# Fitting an antibody to glutathione S-transferase omega-1

A protein surface that mixes oily side chains with acids and bases poses a chemical puzzle: a partner must cover the nonpolar parts without stranding a charge away from water. Here that surface is a mostly helical site on the C-terminal domain of human glutathione S-transferase omega-1, and the binder is an antibody Fv. All structures and binding effects are computed, not measured.

Target sequence: DPYEKACQKMILELFSKVPSLVGSFIRSQNKEDYAGLKEEFRKEFTKLEEVLTNKKTTFFGGNSISMIDYLIWPWFERLEAMKLNECVDHTPKLKLWMAAMKEDPTVSALLTSEKDWQGFLELYL

Starting design: VH: QVQLQQSGPRLVRPSQTLSLTCAISGDSISKRFVYWSWIRQSPSRGLEWLGRTMYGDSWDNDYAVSVKSRITVNPDTSRNQFTLQLNSVTPEDTALYYCARSNVLLPHEPLEYWGQGTLVTVSS VL: QSALTQPASVSGSPGQSITISCTGTSSFSIGRLRVSWYQQHPDKAPKVLLLDLSNRPSGVSSRFSGSKSGNTASLTISGLQAEDQADYHCSSHTGSYLYVFGGGTKLTVL

Folding the sequences together gives this model.
Amino acid sequence: DPYEKACQKMILELFSKVPSLVGSFIRSQNKEDYAGLKEEFRKEFTKLEEVLTNKKTTFFGGNSISMIDYLIWPWFERLEAMKLNECVDHTPKLKLWMAAMKEDPTVSALLTSEKDWQGFLELYL
Amino acid sequence: QVQLQQSGPRLVRPSQTLSLTCAISGDSISKRFVYWSWIRQSPSRGLEWLGRTMYGDSWDNDYAVSVKSRITVNPDTSRNQFTLQLNSVTPEDTALYYCARSNVLLPHEPLEYWGQGTLVTVSS
Amino acid sequence: QSALTQPASVSGSPGQSITISCTGTSSFSIGRLRVSWYQQHPDKAPKVLLLDLSNRPSGVSSRFSGSKSGNTASLTISGLQAEDQADYHCSSHTGSYLYVFGGGTKLTVL
Repeated sequence: DPYEKACQKMILELFSKVPSLVGSFIRSQNKEDYAGLKEEFRKEFTKLEEVLTNKKTTFFGGNSISMIDYLIWPWFERLEAMKLNECVDHTPKLKLWMAAMKEDPTVSALLTSEKDWQGFLELYL
Repeated sequence: QVQLQQSGPRLVRPSQTLSLTCAISGDSISKRFVYWSWIRQSPSRGLEWLGRTMYGDSWDNDYAVSVKSRITVNPDTSRNQFTLQLNSVTPEDTALYYCARSNVLLPHEPLEYWGQGTLVTVSS
Repeated sequence: QSALTQPASVSGSPGQSITISCTGTSSFSIGRLRVSWYQQHPDKAPKVLLLDLSNRPSGVSSRFSGSKSGNTASLTISGLQAEDQADYHCSSHTGSYLYVFGGGTKLTVL
């Protein structure tokens, strides 16, 4: 469906700053920068919250989990470990999306492929 | 290369405090989102994770339930090292003690770097 | 005892394939958890051997592979070699801060 493909590309565009913000956050050594970076995360998460609010669905692809959800999930999976879980306190639909993703059986299978994640870590660690 | 060098006494009397040090080279203890852990190994219990410290926004510590009332793991940023203190030891604490490093960002959080091990005997 | 159960020992001859199991309990299921394997030669610290099912650190032979079915993870060593004689430990963790190890398996190469 061309409409659904266009929506998925838009969501990926809205998400596009999150990987670089994660890199900036884990490399930061200055406490004054932490608060600013967390605020940037909140801004980006607000954009994603608006997508879920406007679609009125649990998942970014609709009422069922889809490829777009699986593509962006790994970045949210580690929020608690990075001390960024507070950044979704103002985005309740995104927070519910995270909970739903954790319950999905297929999510654990995606984690057996670490290629993309290892590439990210080589760039930032 | 990251290297972990352990030091501390090999014999500790019952009821005393076991204290071990892990010196870090090739990395900084203040590197964010890296776990610095202590693990011990005995014939009867195998490998047993004891606790860890990590710098995120502040220093966070996590301890295994089995030792939580007796354990402290302290970072020392000025000497680039971290310590294990285990209070009120008994012969059951006799074990080979290791320090180790893992990265919270890796999904498996593997313990990738280990110290050389310190055999600590608790007896009178 | 441990929340992860391994056989105490296994043995094999050079060239054979062997499998070491790691099973959770009914109250600690590993079906949705990552399981890692560590190899430990005598008088040495453990080293990472396999992350989850097939992720091998640099320098680890492709003879080592993993699988998981239900509540049991398995490490398979094909083409067994004398240098594989070591202790093998499975591990998993709950949340981001608690590691659980299996009791360990001593592999003897005859």

Numbering is sequential along each chain, and binder residues are marked VH or VL. Each trial mutates the working design, the best variant so far.

## The heavy- and light-chain loops

Problem 1. What follows from VH Y55M in CDR-H2 together with VL D52L in CDR-L2?

Solution. The variant ranks worse and is set aside. Both side chains lose polar groups, but neither this variant nor the start can be placed reliably on the target, so contacts offer no explanation.

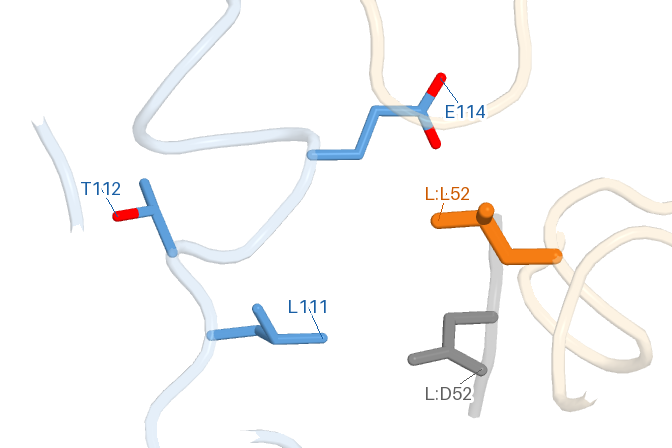
VL D52L near target L111, T112 and E114, with the old side chain gray, the new one orange and target residues blue. Throughout, dashed lines are the polar contacts of just the one model drawn; the text follows the consensus of the predictions, so the two can differ.

Problem 2. How does VH V104P in CDR-H3 fare alongside VL R34Y in CDR-L1?

Solution. The ranking hardly moves, and the start remains the working design. Proline restricts the backbone and tyrosine removes a charge, but the binding geometry stays uncertain.

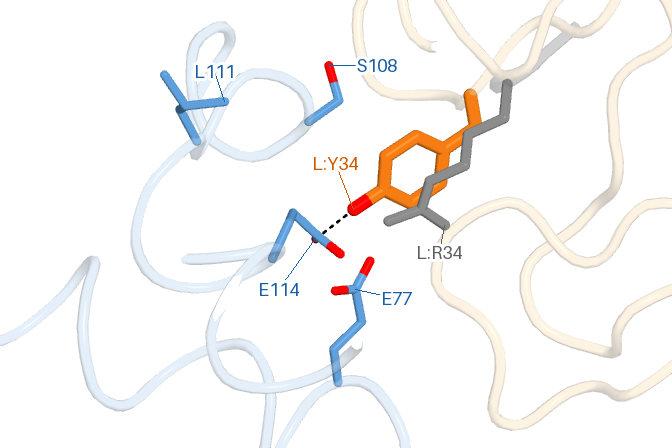
VL R34Y with target E77, S108, L111 and E114.

Problem 3. What happens with VH Y55H in CDR-H2 and VH P107R in CDR-H3?

Solution. The design is predicted to bind far more tightly, and both mutations are kept. A defined complex emerges, in which VH R107 forms salt bridges with target E77 and E114, rests against E114 and hydrogen-bonds to the backbone of target S108. Arginine's broad, positive tip plausibly suits these acids, despite the nearby target R78. VH H55 only grazes target Q29 and Y34, although this trial alone cannot divide the credit.

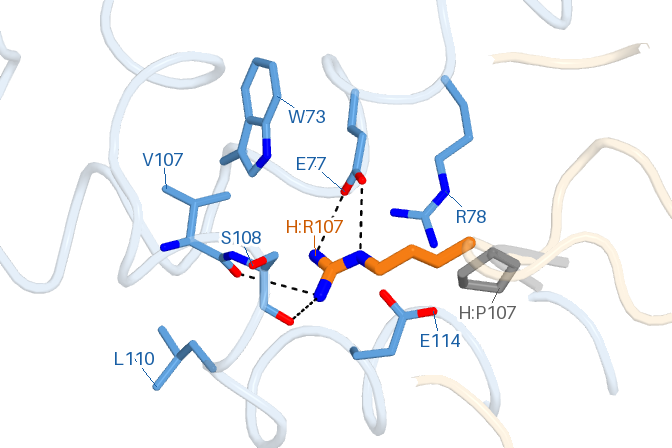
VH P107R among target E77, R78, S108 and E114.

Problem 4. What is the effect of combining VH K31N in CDR-H1, VH L105D in CDR-H3 and VL R32M in CDR-L1?

Solution. The modelled interaction gets far weaker, and the set is dropped. Beforehand, VH K31 has no lasting contact and VL R32 brushes target K102 and E103, while VH L105 nestles against target I26, M82 and L121, its backbone hydrogen-bonded to target R78 and W117. Afterward, no reliable placement remains. Burying aspartate's charge in that oily patch is a likely cause, but it is not tested alone.

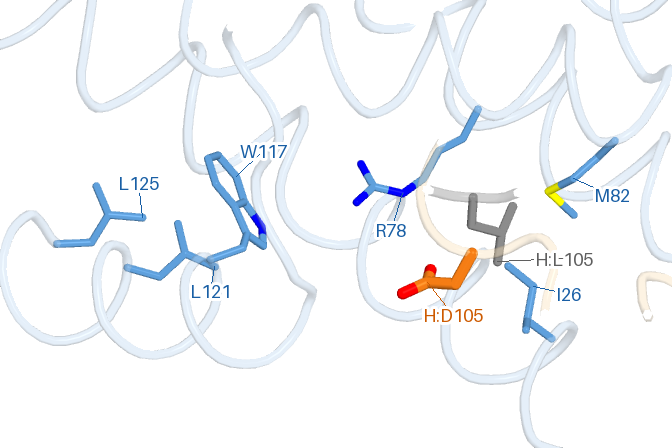
VH L105D beside target I26, M82, W117 and L121.

Problem 5. Does VL S96F in CDR-L3 change the ranking?

Solution. It ranks worse, so serine stays. Neither side chain holds a contact with the target. Elsewhere, hydrogen bonds from VH R32 to target Y34 and from VH R107 to target S108 disappear, while VL R34 gains one to S108. The cost therefore appears indirect.

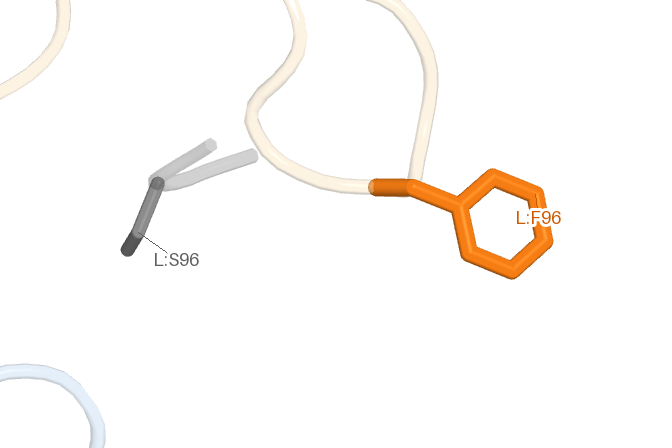
VL S96F, with the old binder overlaid on the new pose and no target residue close enough to draw.

## CDR-H2, CDR-H3 and CDR-L1

Problem 6. What does VH G56M do in CDR-H2?

Solution. Predicted binding is far weaker, and glycine is retained. VH G56 lightly touches target Y34; with methionine, the complex loses its defined arrangement. Glycine takes little room and permits unusual backbone angles, but the contacts do not show whether either property matters here.

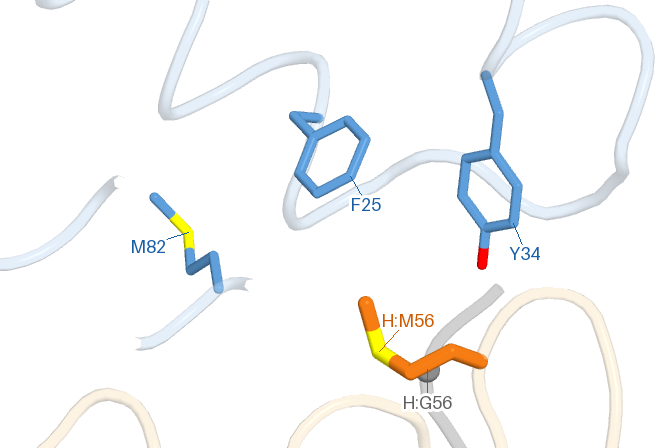
VH G56M near target F25, Y34 and M82.

Problem 7. How does CDR-H3 respond to VH L105F?

Solution. The modelled interaction is about as strong as before, and leucine stays. Phenylalanine preserves the backbone hydrogen bonds and the packing against target I26, M82 and L121, and also lies against target W117 and Y124. Meanwhile, VH R107 loses its hydrogen bond to target S108, and VL R34 its salt bridge to target E77. The patch apparently accepts a ring without any net reward.

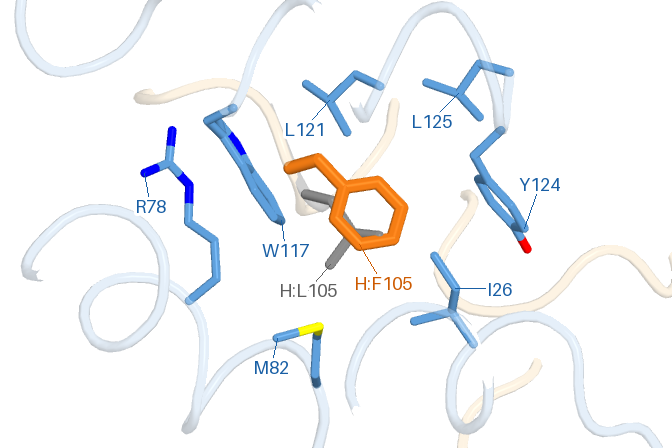
VH L105F among target I26, M82, W117, L121 and Y124.

Problem 8. Where do VH G56L, VH V104P and VL R32Y, spread over these loops, leave the design?

Solution. It ranks about the same, and none is adopted. The binder shifts: VH L56 leans on target Y34, VH P104 loosens valine's contact with target A81, and VL Y32 lies against target K102 and E103, hydrogen-bonding to their backbone. These gains may be offset as VH R32 leaves target Y34 and VH D57 loses a salt bridge to target K38. In this company, at least, VH position 56 tolerates bulk.

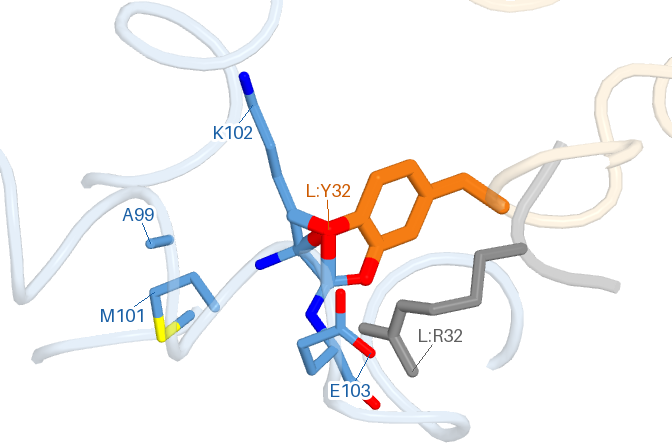
VL R32Y near target K102 and E103, with the old binder superimposed on the new pose.

Problem 9. What does VL R32Y do by itself?

Solution. This variant is predicted to bind slightly more weakly and is not kept. Tyrosine now settles against target P105 and S108, so its partners depend on the accompanying mutations. VH R107 loses its hydrogen bond to target S108 and its packing against target E114, and VL R34 loses its bridge to target E77, which may outweigh the new packing.

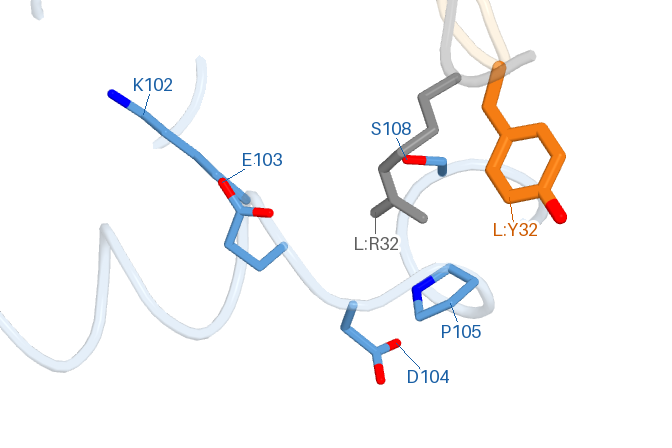
VL R32Y with target K102, E103, P105 and S108.

Problem 10. What if VH R107P returns CDR-H3 to its starting sequence?

Solution. The modelled interaction gets weaker, so arginine stays. Proline still touches target E114 but cannot form salt bridges with it or with target E77, and VH L105 loses its backbone hydrogen bonds. This isolates a contribution from arginine. A defined complex survives, however, suggesting that VH H55 also helped in trial 3.

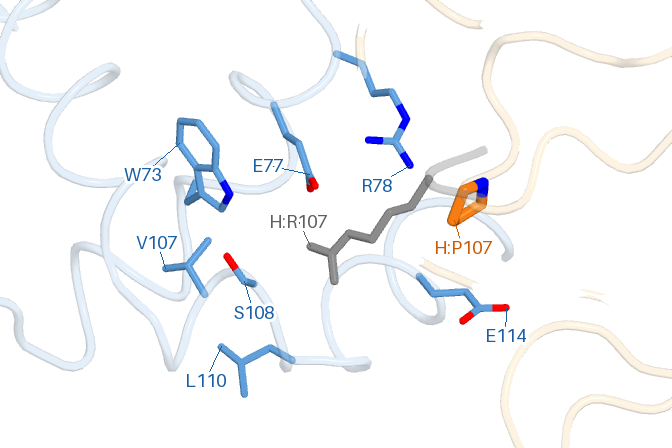
VH R107P among target E77, R78, S108 and E114.

## Along CDR-H2 and CDR-H3

Problem 11. How do VH M54D in CDR-H2 and VH N103F in CDR-H3 perform together?

Solution. The pair ranks worse and is discarded. Aspartate turns a glancing contact with target K83 into a salt bridge. Phenylalanine only skims target L121 and L125, little more than asparagine does at L125, and VH L105 loses its backbone hydrogen bond to target R78. Neither mutation can be blamed alone, but a new salt bridge clearly does not guarantee a better rank.

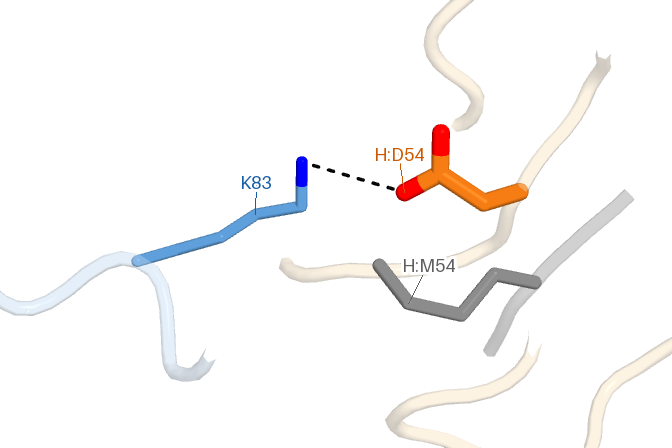
VH M54D beside target K83.

Problem 12. What comes of VH W59S in CDR-H2?

Solution. The variant is expected to bind far more weakly, and tryptophan is retained. VH W59 has no persistent target contact, yet with serine the binder cannot be placed with confidence. Direct contacts do not explain this; the large ring may support the loop from within the antibody.

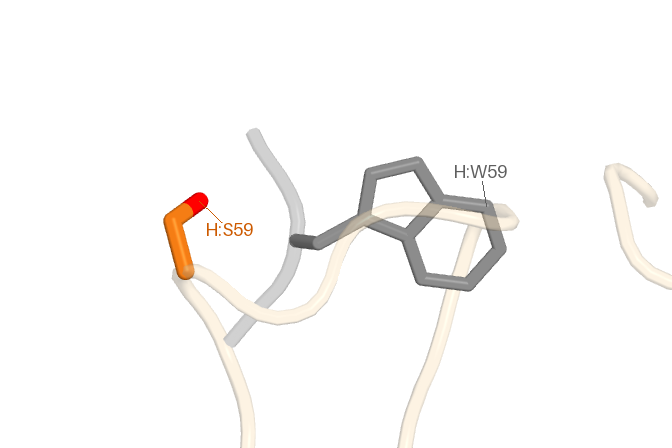
VH W59S, with the old binder overlaid on the new pose and no target residue within drawing range.

Problem 13. What results from VH S58D and VH D60E in CDR-H2, plus VL L33N in CDR-L1?

Solution. Predicted binding tightens, and this becomes the working design. VH D58 forms a salt bridge with target K31, where serine had no stable partner. VH E60 maintains the bridge to target K83, and VL position 33 stays out of regular contact. The backbone of VH S30 gains a hydrogen bond to target Q29, while VL R34 loses its bridge to target E77. The new charge pair is a plausible contributor, though it is not isolated.

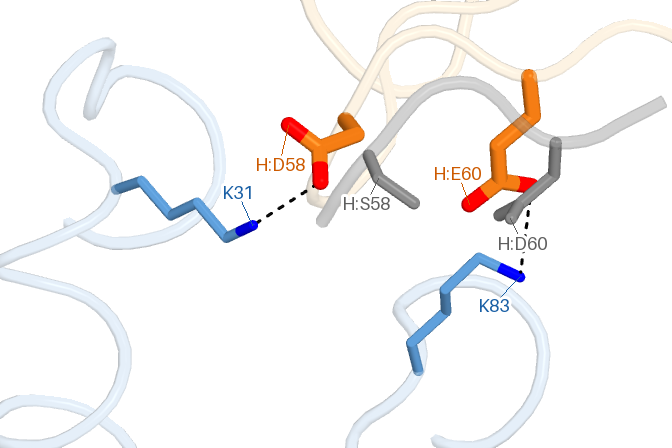
VH S58D and VH D60E with target K31 and K83.

Problem 14. How does VH N103L in CDR-H3 compare?

Solution. It ranks slightly better and is carried forward. Asparagine has no consistent contact in this background, whereas leucine rests against target L125, and VH L105 gains contact with target A81. A small extension of the nonpolar interface probably explains the gain. Phenylalanine made only light contact in trial 11, so shape or context may matter as well as oiliness.

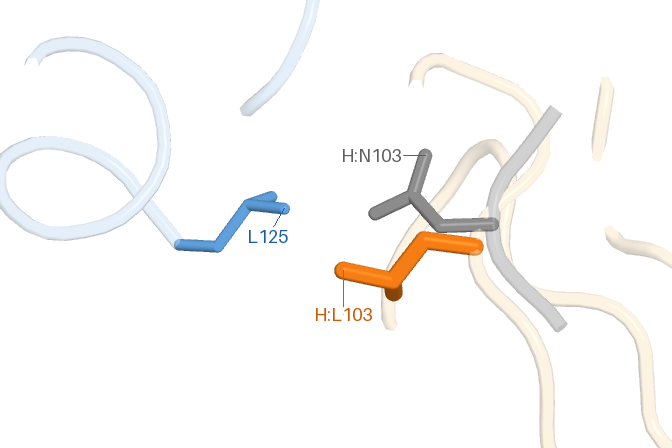
VH N103L next to target L125.

Problem 15. What happens when VH H55Y restores the starting residue in CDR-H2?

Solution. Predicted binding is essentially unchanged, and histidine stays. Histidine brushes target Q29, while tyrosine adds equally faint contacts with target K31 and Y34. With the rest of this interface in place, either ring seems adequate.

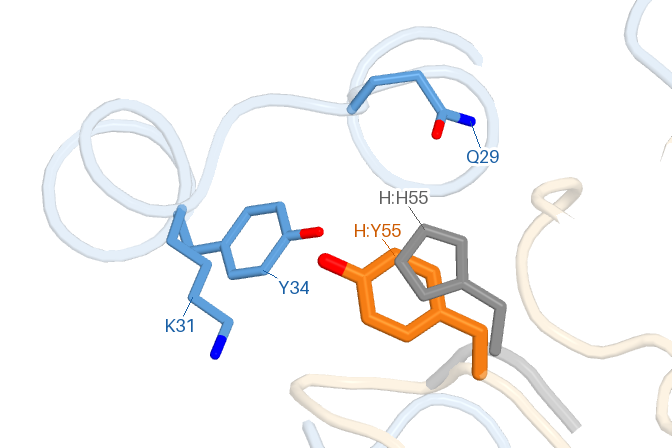
VH H55Y near target Q29, K31 and Y34.

Problem 16. What is the outcome of VH D58E in CDR-H2 with VH L105G in CDR-H3?

Solution. The pair ranks about level with the working design and is not adopted. Glutamate loses the salt bridge to target K31. Glycine gives up leucine's extensive packing but keeps the backbone hydrogen bonds to target R78 and W117. New contacts from VH K31 to target L125 and from VH R32 to target S28 may compensate, although others are lost. The contacts do not fully explain the result, but the backbone at VH position 105 may matter more than its side chain.

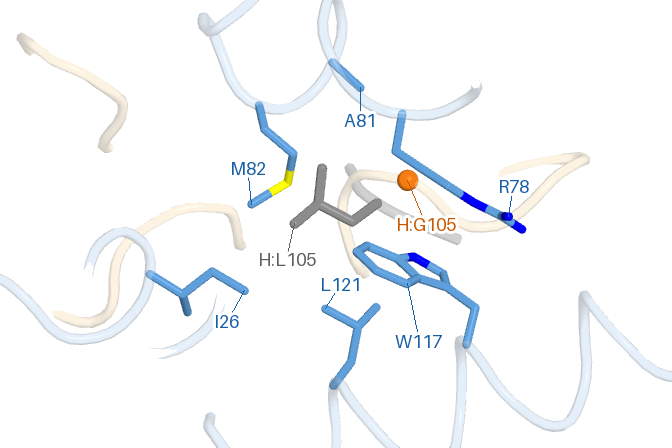
VH L105G among target I26, R78, M82, W117 and L121.

## The whole interface

The best design is that of trial 14, carrying VH Y55H, S58D, D60E, N103L and P107R, plus VL L33N. It ranks far better than the start, and its interface is predicted with moderate confidence.

Final design: VH: QVQLQQSGPRLVRPSQTLSLTCAISGDSISKRFVYWSWIRQSPSRGLEWLGRTMHGDDWENDYAVSVKSRITVNPDTSRNQFTLQLNSVTPEDTALYYCARSLVLLRHEPLEYWGQGTLVTVSS VL: QSALTQPASVSGSPGQSITISCTGTSSFSIGRNRVSWYQQHPDKAPKVLLLDLSNRPSGVSSRFSGSKSGNTASLTISGLQAEDQADYHCSSHTGSYLYVFGGGTKLTVL

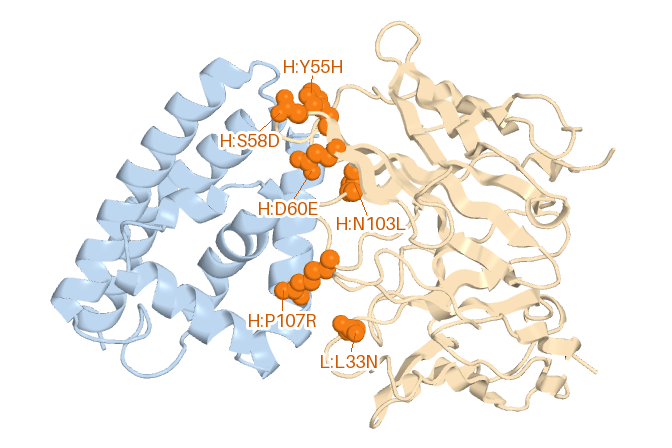
The final complex, with the target pale blue, the binder pale orange and side chains that differ from the start as orange spheres.

The predictions favor arginine at VH position 107, facing target E77 and E114. They also favor a CDR-H3 whose backbone at VH position 105 hydrogen-bonds to target R78 and W117. Leucine or phenylalanine fits there, and glycine is tolerated in one combination. Leucine at VH position 103 adds a little against target L125, while VH F33 and L106, never varied, cover more of the nonpolar surface.

In CDR-H2, the favored design pairs acids at VH positions 58 and 60 with target K31 and K83, although the K31 bridge appears dispensable. The predictions argue against VH R107P, VH G56M, VH W59S and VL S96F, and less certainly against aspartate at VH position 105. Even positions with little or no target contact deserve care, since changing them can unsettle the modelled complex.